Q: The target is a bacterial FCP1 homology domain-containing protein, with this sequence: MNIYLDIDGVILANDIQEAKHSKEFIKYLTDNHNVYWLTTHCKGDAEYTVNFVSRYFDPETIELLKKIKPTNWDTLKTEAIDFDKPFLWFDDQLFDSEKDELDCRNLLDSWIEIDLSKNVDQLKDLIENFPSKSNG

The starting binder is a nanobody: QVQLVESGGGLVQPGGSLRLSCVDSRSSSRILMANWYRQAPGKERELVAALFVPGLENYADSVKGRFTISRDNAKNTVYLQMRDLKPEDTAVYYCNLIYLPGLERAPWGQGTQVTVSS

A model of the two together, with the target as the first chain:
Amino acid sequence: MNIYLDIDGVILANDIQEAKHSKEFIKYLTDNHNVYWLTTHCKGDAEYTVNFVSRYFDPETIELLKKIKPTNWDTLKTEAIDFDKPFLWFDDQLFDSEKDELDCRNLLDSWIEIDLSKNVDQLKDLIENFPSKSNG
Amino acid sequence: QVQLVESGGGLVQPGGSLRLSCVDSRSSSRILMANWYRQAPGKERELVAALFVPGLENYADSVKGRFTISRDNAKNTVYLQMRDLKPEDTAVYYCNLIYLPGLERAPWGQGTQVTVSS
């Protein structure tokens, strides 16, 4: 499955530290899915993105982050999504126009809202609620 | 007090069909996961079907190919379509919803009785 992953508010808490359970979450995603950066910190250059976040993560997690593929988009993150394939989008906030783009395609459920201020353990809870295996 | 409302149960002959519905009128939160459980007399409650997102469904082996879980976002309603019903499907059926972002679980509803008898 294609996974689109934001940084701020998702794997970084409060813009200053690694989110709780982020290593386990990143490892799960990269081991089982096709993971893409979908973030203001990635405009086509995944090496830049990893260098940008490296100060917040331990070395083992940085090696996992290097497996994440870049995207390039201009105005809206929806520009980088392949809508012809099943996907999930982990993000704490979407613009109304991005929500509208998903909703008009009947794909709003593909956005998994992250709010670590409401559930500090959310990344772990998501791993535990993922189906253990998907063949499709 | 507001809670989940399951409906659509009833008495049906073997081989028949029913569609169960589940609504939570209290919540405007987005559903992460929807589940259907059932409990027959003298047995423990068991998971029947789970829906995470479109395309990620899971079913108990006893109902695979006969039951389909789905969601209608416009109506904020979760369904269980049951086909080819058998006497062993007789139970009270319960809906369970998990919401984003906090992964809060909705309180259990009263359930809906499904009775399959010849």
């Amino acid at each position: 499955m294609n996974i689109y992953l934001d940084i701020d508010g998702v794997i970084l808490a409060n813009d200053i530290q690694e989110a709780k359970h982020s290593k386990e979450f990143i490892k799960y995603l990269t081991d089982n899915h096709n993971v893409y950066w979908l973030t203001t910190h990635c405009k086509g250059d995944a090496e830049y993105t990893v260098n940008f976040v490296s100060r917040y993560f331990d070395p083992e997690t940085i090696e996992l982050l290097k497996k994440i593929k870049p995207t390039n988009w201009d105005t809206l993150k929806t520009e980088a999504i392949d809508f012809d394939k099943p996907f999930l989008w982990f993000d704490d906030q979407l613009f109304d126009s991005e929500k509208d783009e998903l909703d008009c395609r009947n794909l709003l459920d593909s956005w998994i809202e992250i709010d670590l201020s409401k559930n500090v353990d959310q990344l772990k809870d998501l791993i535990e609620n993922f189906p253990s295996k998907s063949n499709g | 007090q507001v809670q989940l409302v399951e409906s659509g149960g009833g008495l049906v002959q073997p081989g028949g069909s029913l569609r169960l519905s589940c609504v939570d009128s209290r919540s405007s939160s987005r559903i992460l996961m929807a589940n259907w459980y059932r409990q027959a007399p003298g047995k423990e409650r068991e998971l029947v079907a789970a829906l995470f997102v479109p395309g990620l469904e899971n079913y108990a082996d006893s109902v695979k190919g006969r039951f389909t879980i789905s969601r209608d976002n416009a109506k904020n309603t979760v369904y269980l379509q049951m086909r080819d019903l058998k006497p062993e499907d007789t139970a009270v059926y319960y809906c369970n919803l998990i919401y984003l972002p906090g992964l809060e679980r909705a309180p259990w509803g009263q359930g809906t009785q499904v009775t399959v008898s010849s």

Where do they meet?

A: The site spans the target's strand residues L88 and W111 to D115, helical stretches around D109 and from Q122 to N129, and loop residues including M1, N119 and P131. All three binder CDRs touch it, as do framework residues R71 and N73. Numbering is sequential along each chain, without an antibody scheme. Every structure and binding effect here is calculated, not measured.

Q: What happens with M33Y in the binder's CDR1 and P54G in CDR2?

A: The pair is predicted to destabilize the complex. M33 lies against target N129, while P54 has no consistent partner. The mutant cannot be placed reliably, so neither replacement can be singled out.

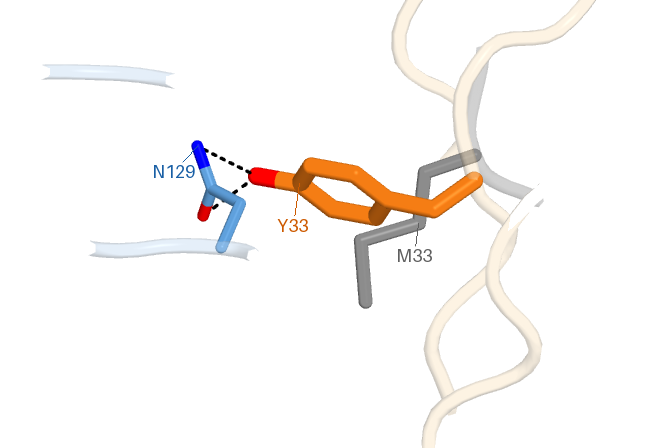
M33Y near target N129, with the old side chain gray, the new one orange and target residues blue. Here and below, any dashes link polar atoms that lie close in one sampled model; the text goes by what most predictions agree on, which may be fewer bonds.

Q: And L100Q, in CDR3?

A: Predicted stability is about unchanged. Leucine's nonpolar contact with target I112 gives way to a hydrogen bond with the backbone of E113, perhaps an even trade. The parent sequence, meaning the best so far, is kept.

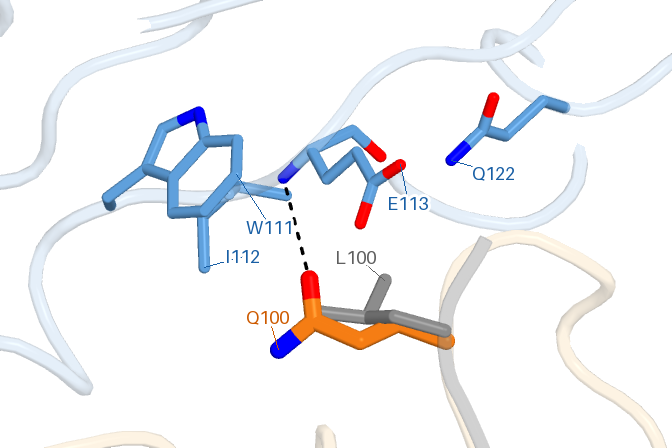
L100Q with target W111, I112, E113 and Q122.

Q: What about P54K in CDR2 with L103I in CDR3?

A: Together they are predicted to destabilize the complex. L103 rests on target Q122 and D125, and isoleucine branches closer to the backbone, while lysine adds charge at a position that had no stable contact. Without a dependable model of the mutant, the cause stays open.

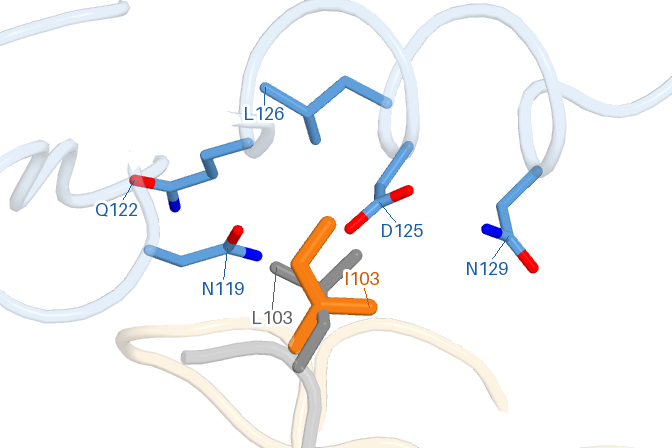
L103I with target Q122, D125 and neighbors.

Q: How does L100R fare?

A: It is predicted to destabilize the complex. No trustworthy arrangement emerges, but a long, charged side chain may suit the spot beside target I112 less well than leucine or neutral glutamine.

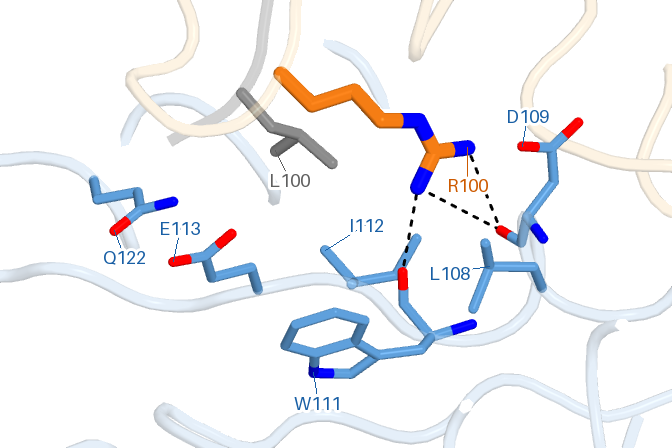
L100R with target I112, E113 and neighbors.

Q: What does L56F do in CDR2?

A: It leaves predicted stability much the same. Leucine touches target M1 and P131, whereas the ring touches M1 and K133, and binder M33 loses its contact with target N129. The extra bulk brings no evident gain, so the parent sequence stays.

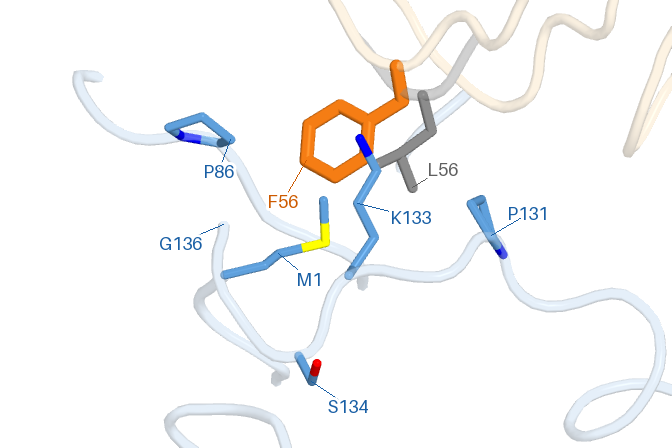
L56F with target M1, P131, K133 and neighbors.

Q: And L56I?

A: This replacement is predicted to stabilize the complex, and it enters the parent sequence. Isoleucine keeps both nonpolar target partners, M1 and P131. Binder P54 takes over from V53 against target L88, while binder L32 loses target L126 and binder N73 loses its hydrogen bond to target D109. The branched shape may seat the loop better, though the contacts alone don't explain the gain.

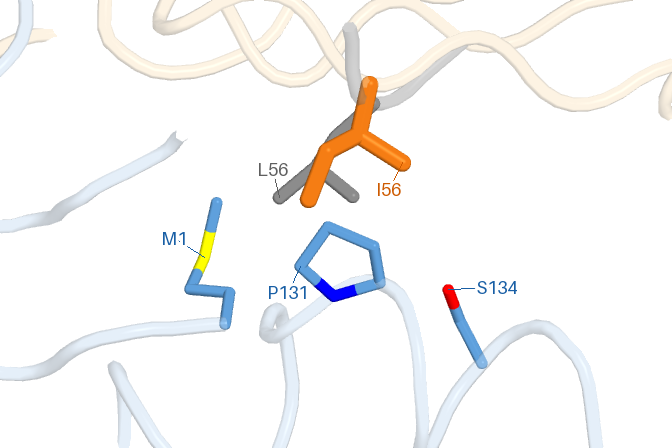
L56I with target M1, P131 and S134.

Q: What about P54G alone?

A: The mutant is predicted to destabilize the complex. Proline now leans on target L88, and glycine only grazes L88, D109 and S110. Binder L32 and V53 gain contacts with target L126 and I112, respectively, but in this loop those apparently don't repay the loss of the ring.

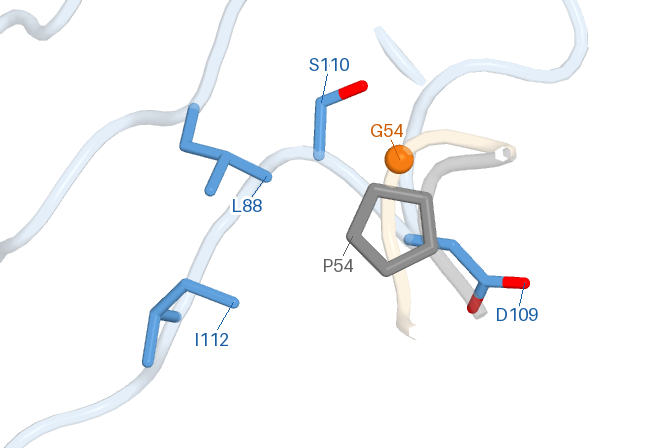
P54G with target L88, D109, S110 and I112.

Q: What follows from I56K?

A: Lysine here is predicted to destabilize the complex. It keeps target P131 but loses M1. Leucine, phenylalanine and isoleucine all reach M1, suggesting that this patch prefers a hydrophobic partner.

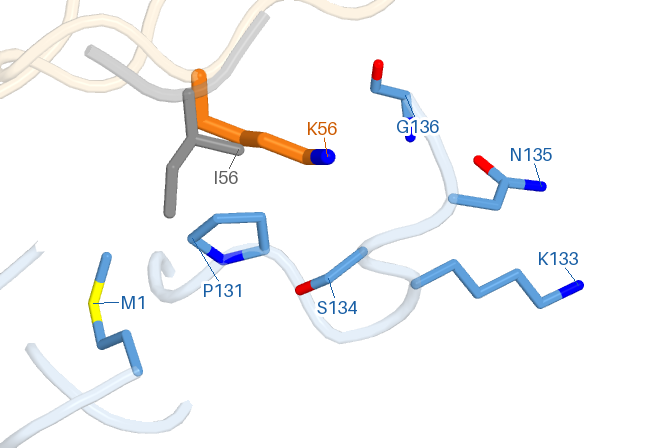
I56K with target M1, P131 and neighbors.

Q: And M33L in CDR1 with L103G in CDR3?

A: The combination is predicted to destabilize the complex. L33 only brushes target N129, and glycine gives up leucine's contacts with target Q122, D125 and L126. Binder L32 and N73 gain contacts, but uncovering that helix is plausibly the larger effect, although the replacements aren't separated here.

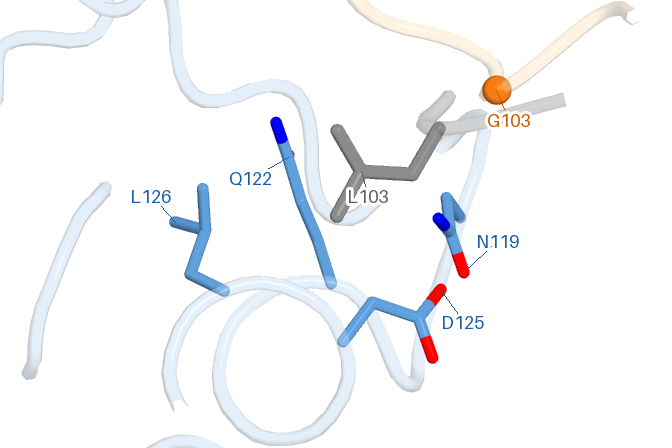
L103G with target N119, Q122, D125 and L126.

Q: What does P101K do in CDR3?

A: It is predicted to destabilize the complex severely. Proline nestles against target E113, D115 and K118, with a backbone hydrogen bond to Q122. Despite the nearby acids, the lysine mutant has no reliable placement. Proline's compact, rigid ring may hold CDR3 in the shape this surface needs.

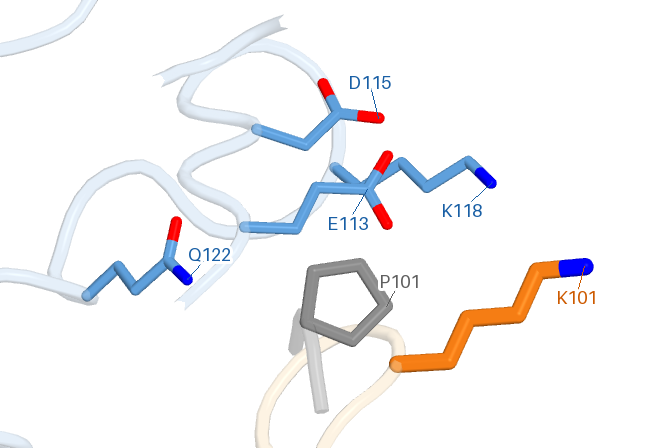
P101K with target E113, D115, K118 and Q122.

Q: How about L103M?

A: Methionine is predicted to stabilize the complex and joins I56 in the parent sequence. It keeps leucine's contacts with target Q122, D125 and L126 and extends to N129. A longer, flexible, nonpolar chain probably follows this helix face more closely.

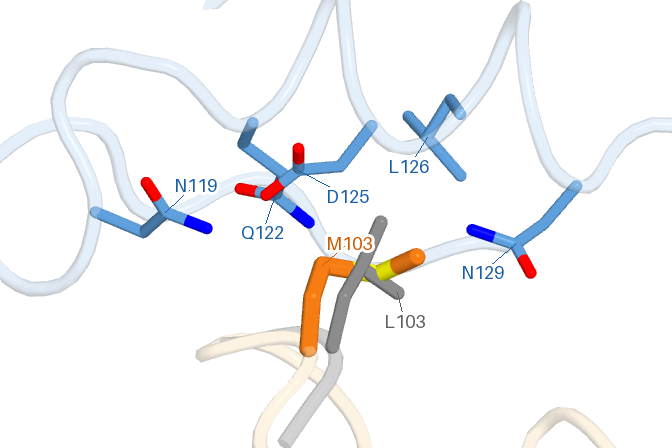
L103M with target Q122, D125, L126 and N129.

Q: What happens with L32V in CDR1 and I98L in CDR3?

A: These are predicted to destabilize the complex. L32 lightly touches target I112 and L126, and the shorter valine skims only I112. Either residue at binder position 98 just brushes target N129. Binder I56 and N73 gain contacts with target M1 and D109, respectively, so the contacts offer no clear explanation.

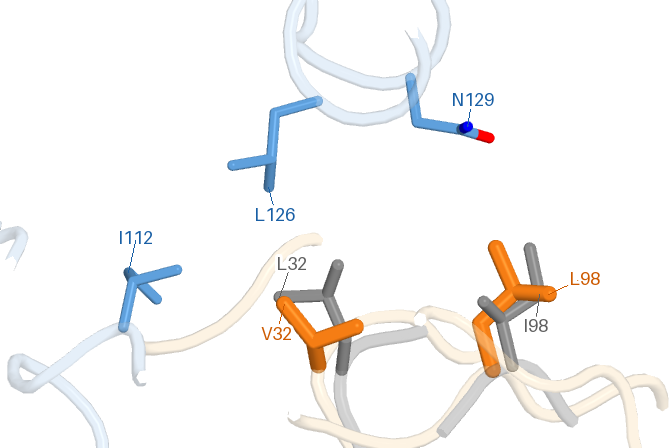
L32V and I98L with target I112, L126 and N129.

Q: And V53A with P54G, both in CDR2?

A: The double mutant is predicted to stabilize the complex, and both replacements pass into the parent sequence. V53's contact with target D109 and P54's with target L88 give way to light alanine contacts and a backbone-to-backbone hydrogen bond between G54 and target D109. Binder L32 settles onto target I112 and L126, and binder I56 onto target M1, though binder F52 leaves target L88. Since P54G alone is unfavorable in an earlier parent sequence, the smaller neighbor may be what lets glycine approach the target backbone.

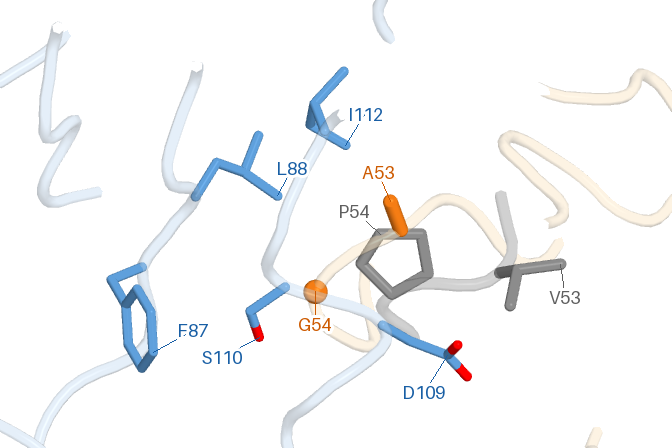
V53A and P54G with target L88, D109, I112 and neighbors.

Q: What about M33K in CDR1 with I56F in CDR2?

A: Predicted stability hardly moves. Where methionine grazes target N129, lysine hydrogen-bonds to its backbone, and phenylalanine adds target P86 and L88 to M1 and P131. Binder F52 and G54 also gain contacts, while binder N73 loses its bond to target D109. More contacts need not mean a better design, and neither replacement is kept.

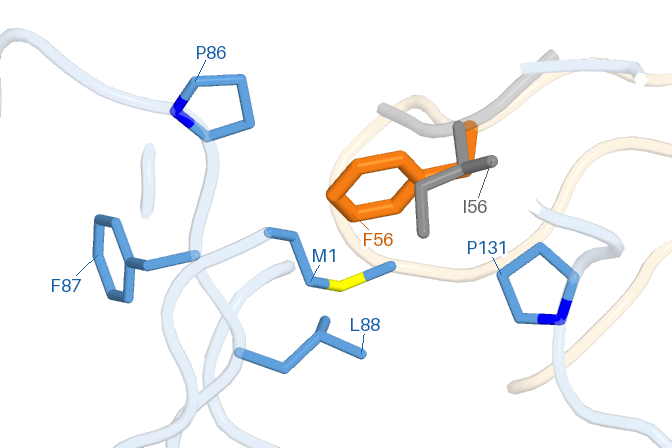
I56F with target M1, P86, F87, L88 and P131.

Q: And R30H in CDR1 with M103N in CDR3?

A: This mutant is predicted to destabilize the complex. Arginine lies on target W111 and hydrogen-bonds to the backbones of L108 and W111. Histidine keeps the W111 interactions but trades L108 for a bond to E113. Short, polar asparagine only skims the target helix that methionine covers. Either change could be responsible.

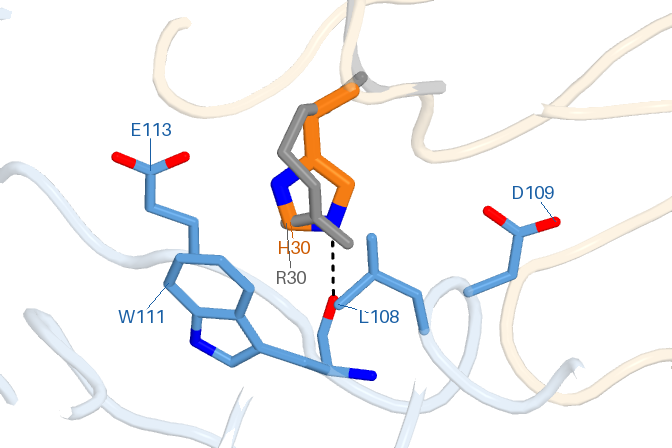
R30H with target L108, D109, W111 and E113.

Q: What of R30K in CDR1 with L100F in CDR3?

A: They are predicted to destabilize the complex greatly. Lysine still lies on target W111 but makes neither backbone hydrogen bond, which arginine's branched tip is better built to supply. Phenylalanine adds target E113 to I112, while binder P101 loses E113, perhaps through crowding. Binder L32 and N73 lose contacts too, though F52 and the P101 backbone gain some. The cost can't be assigned to one replacement.

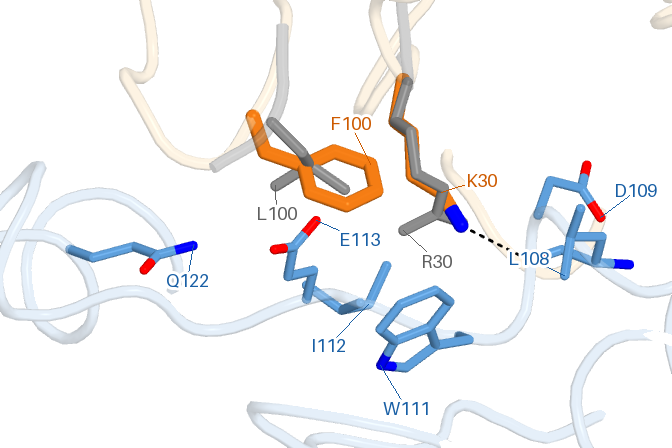
R30K and L100F with target L108, W111, I112, E113 and neighbors.

Q: And M33L alone?

A: It makes little difference to predicted stability and isn't kept. Both side chains merely brush target N129, and binder R71 gains a contact with target D109. This tolerance points to L103G as the costly half of the earlier pair, although the parent sequence differs.

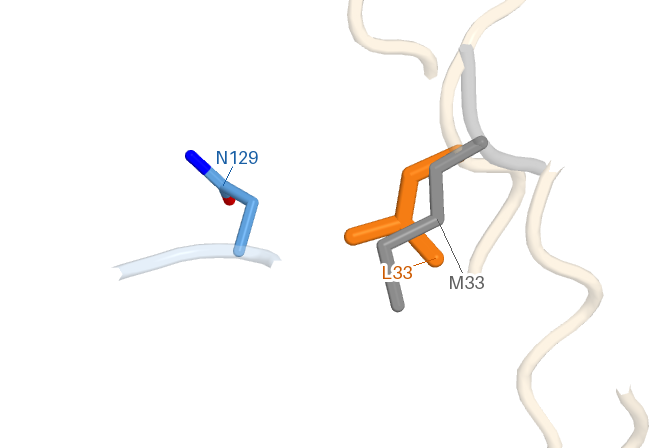
M33L beside target N129.

Q: Which design comes out best overall?

A: The one carrying V53A, P54G, L56I and L103M: QVQLVESGGGLVQPGGSLRLSCVDSRSSSRILMANWYRQAPGKERELVAALFAGGIENYADSVKGRFTISRDNAKNTVYLQMRDLKPEDTAVYYCNLIYLPGMERAPWGQGTQVTVSS

It is predicted to form a much more stable complex than the starting binder, with moderate confidence in the modelled interface.

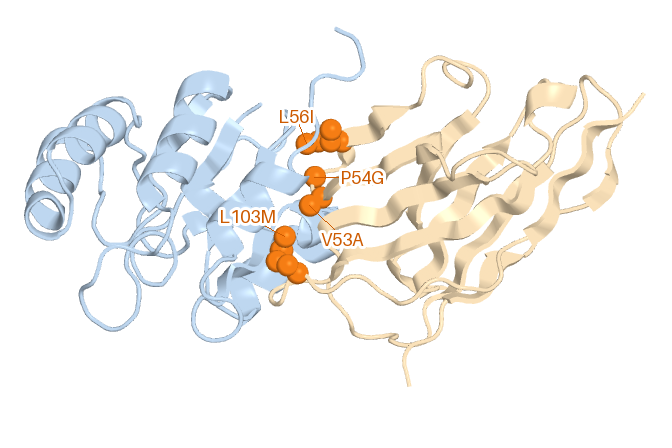
The whole final complex, with the target pale blue, the binder pale orange and side chains that differ from the start as orange spheres.

Q: What does this target want from a binder?

A: In CDR3, the predictions favor proline at 101, against target E113, D115 and K118, and methionine at 103, along the target's Q122 to L126 helix face. Position 100, beside target I112, takes leucine or glutamine.

In CDR2, they favor isoleucine at 56 for target M1 and P131, and alanine with glycine at 53 and 54, allowing a backbone bond to target D109. Binder F52 covers target F130 and P131, while framework R71 and N73 make a salt bridge and a hydrogen bond to target D109, though none of these three is varied.

In CDR1, they favor keeping arginine at 30 for the target backbone at L108 and W111, and leucine at 32 for target I112 and L126, on evidence from paired replacements only. Position 33 seems more forgiving.

The predictions argue against lysine at 56 or 101, arginine at 100, glycine at 54 while valine remains at 53, and, less certainly, short side chains at 103.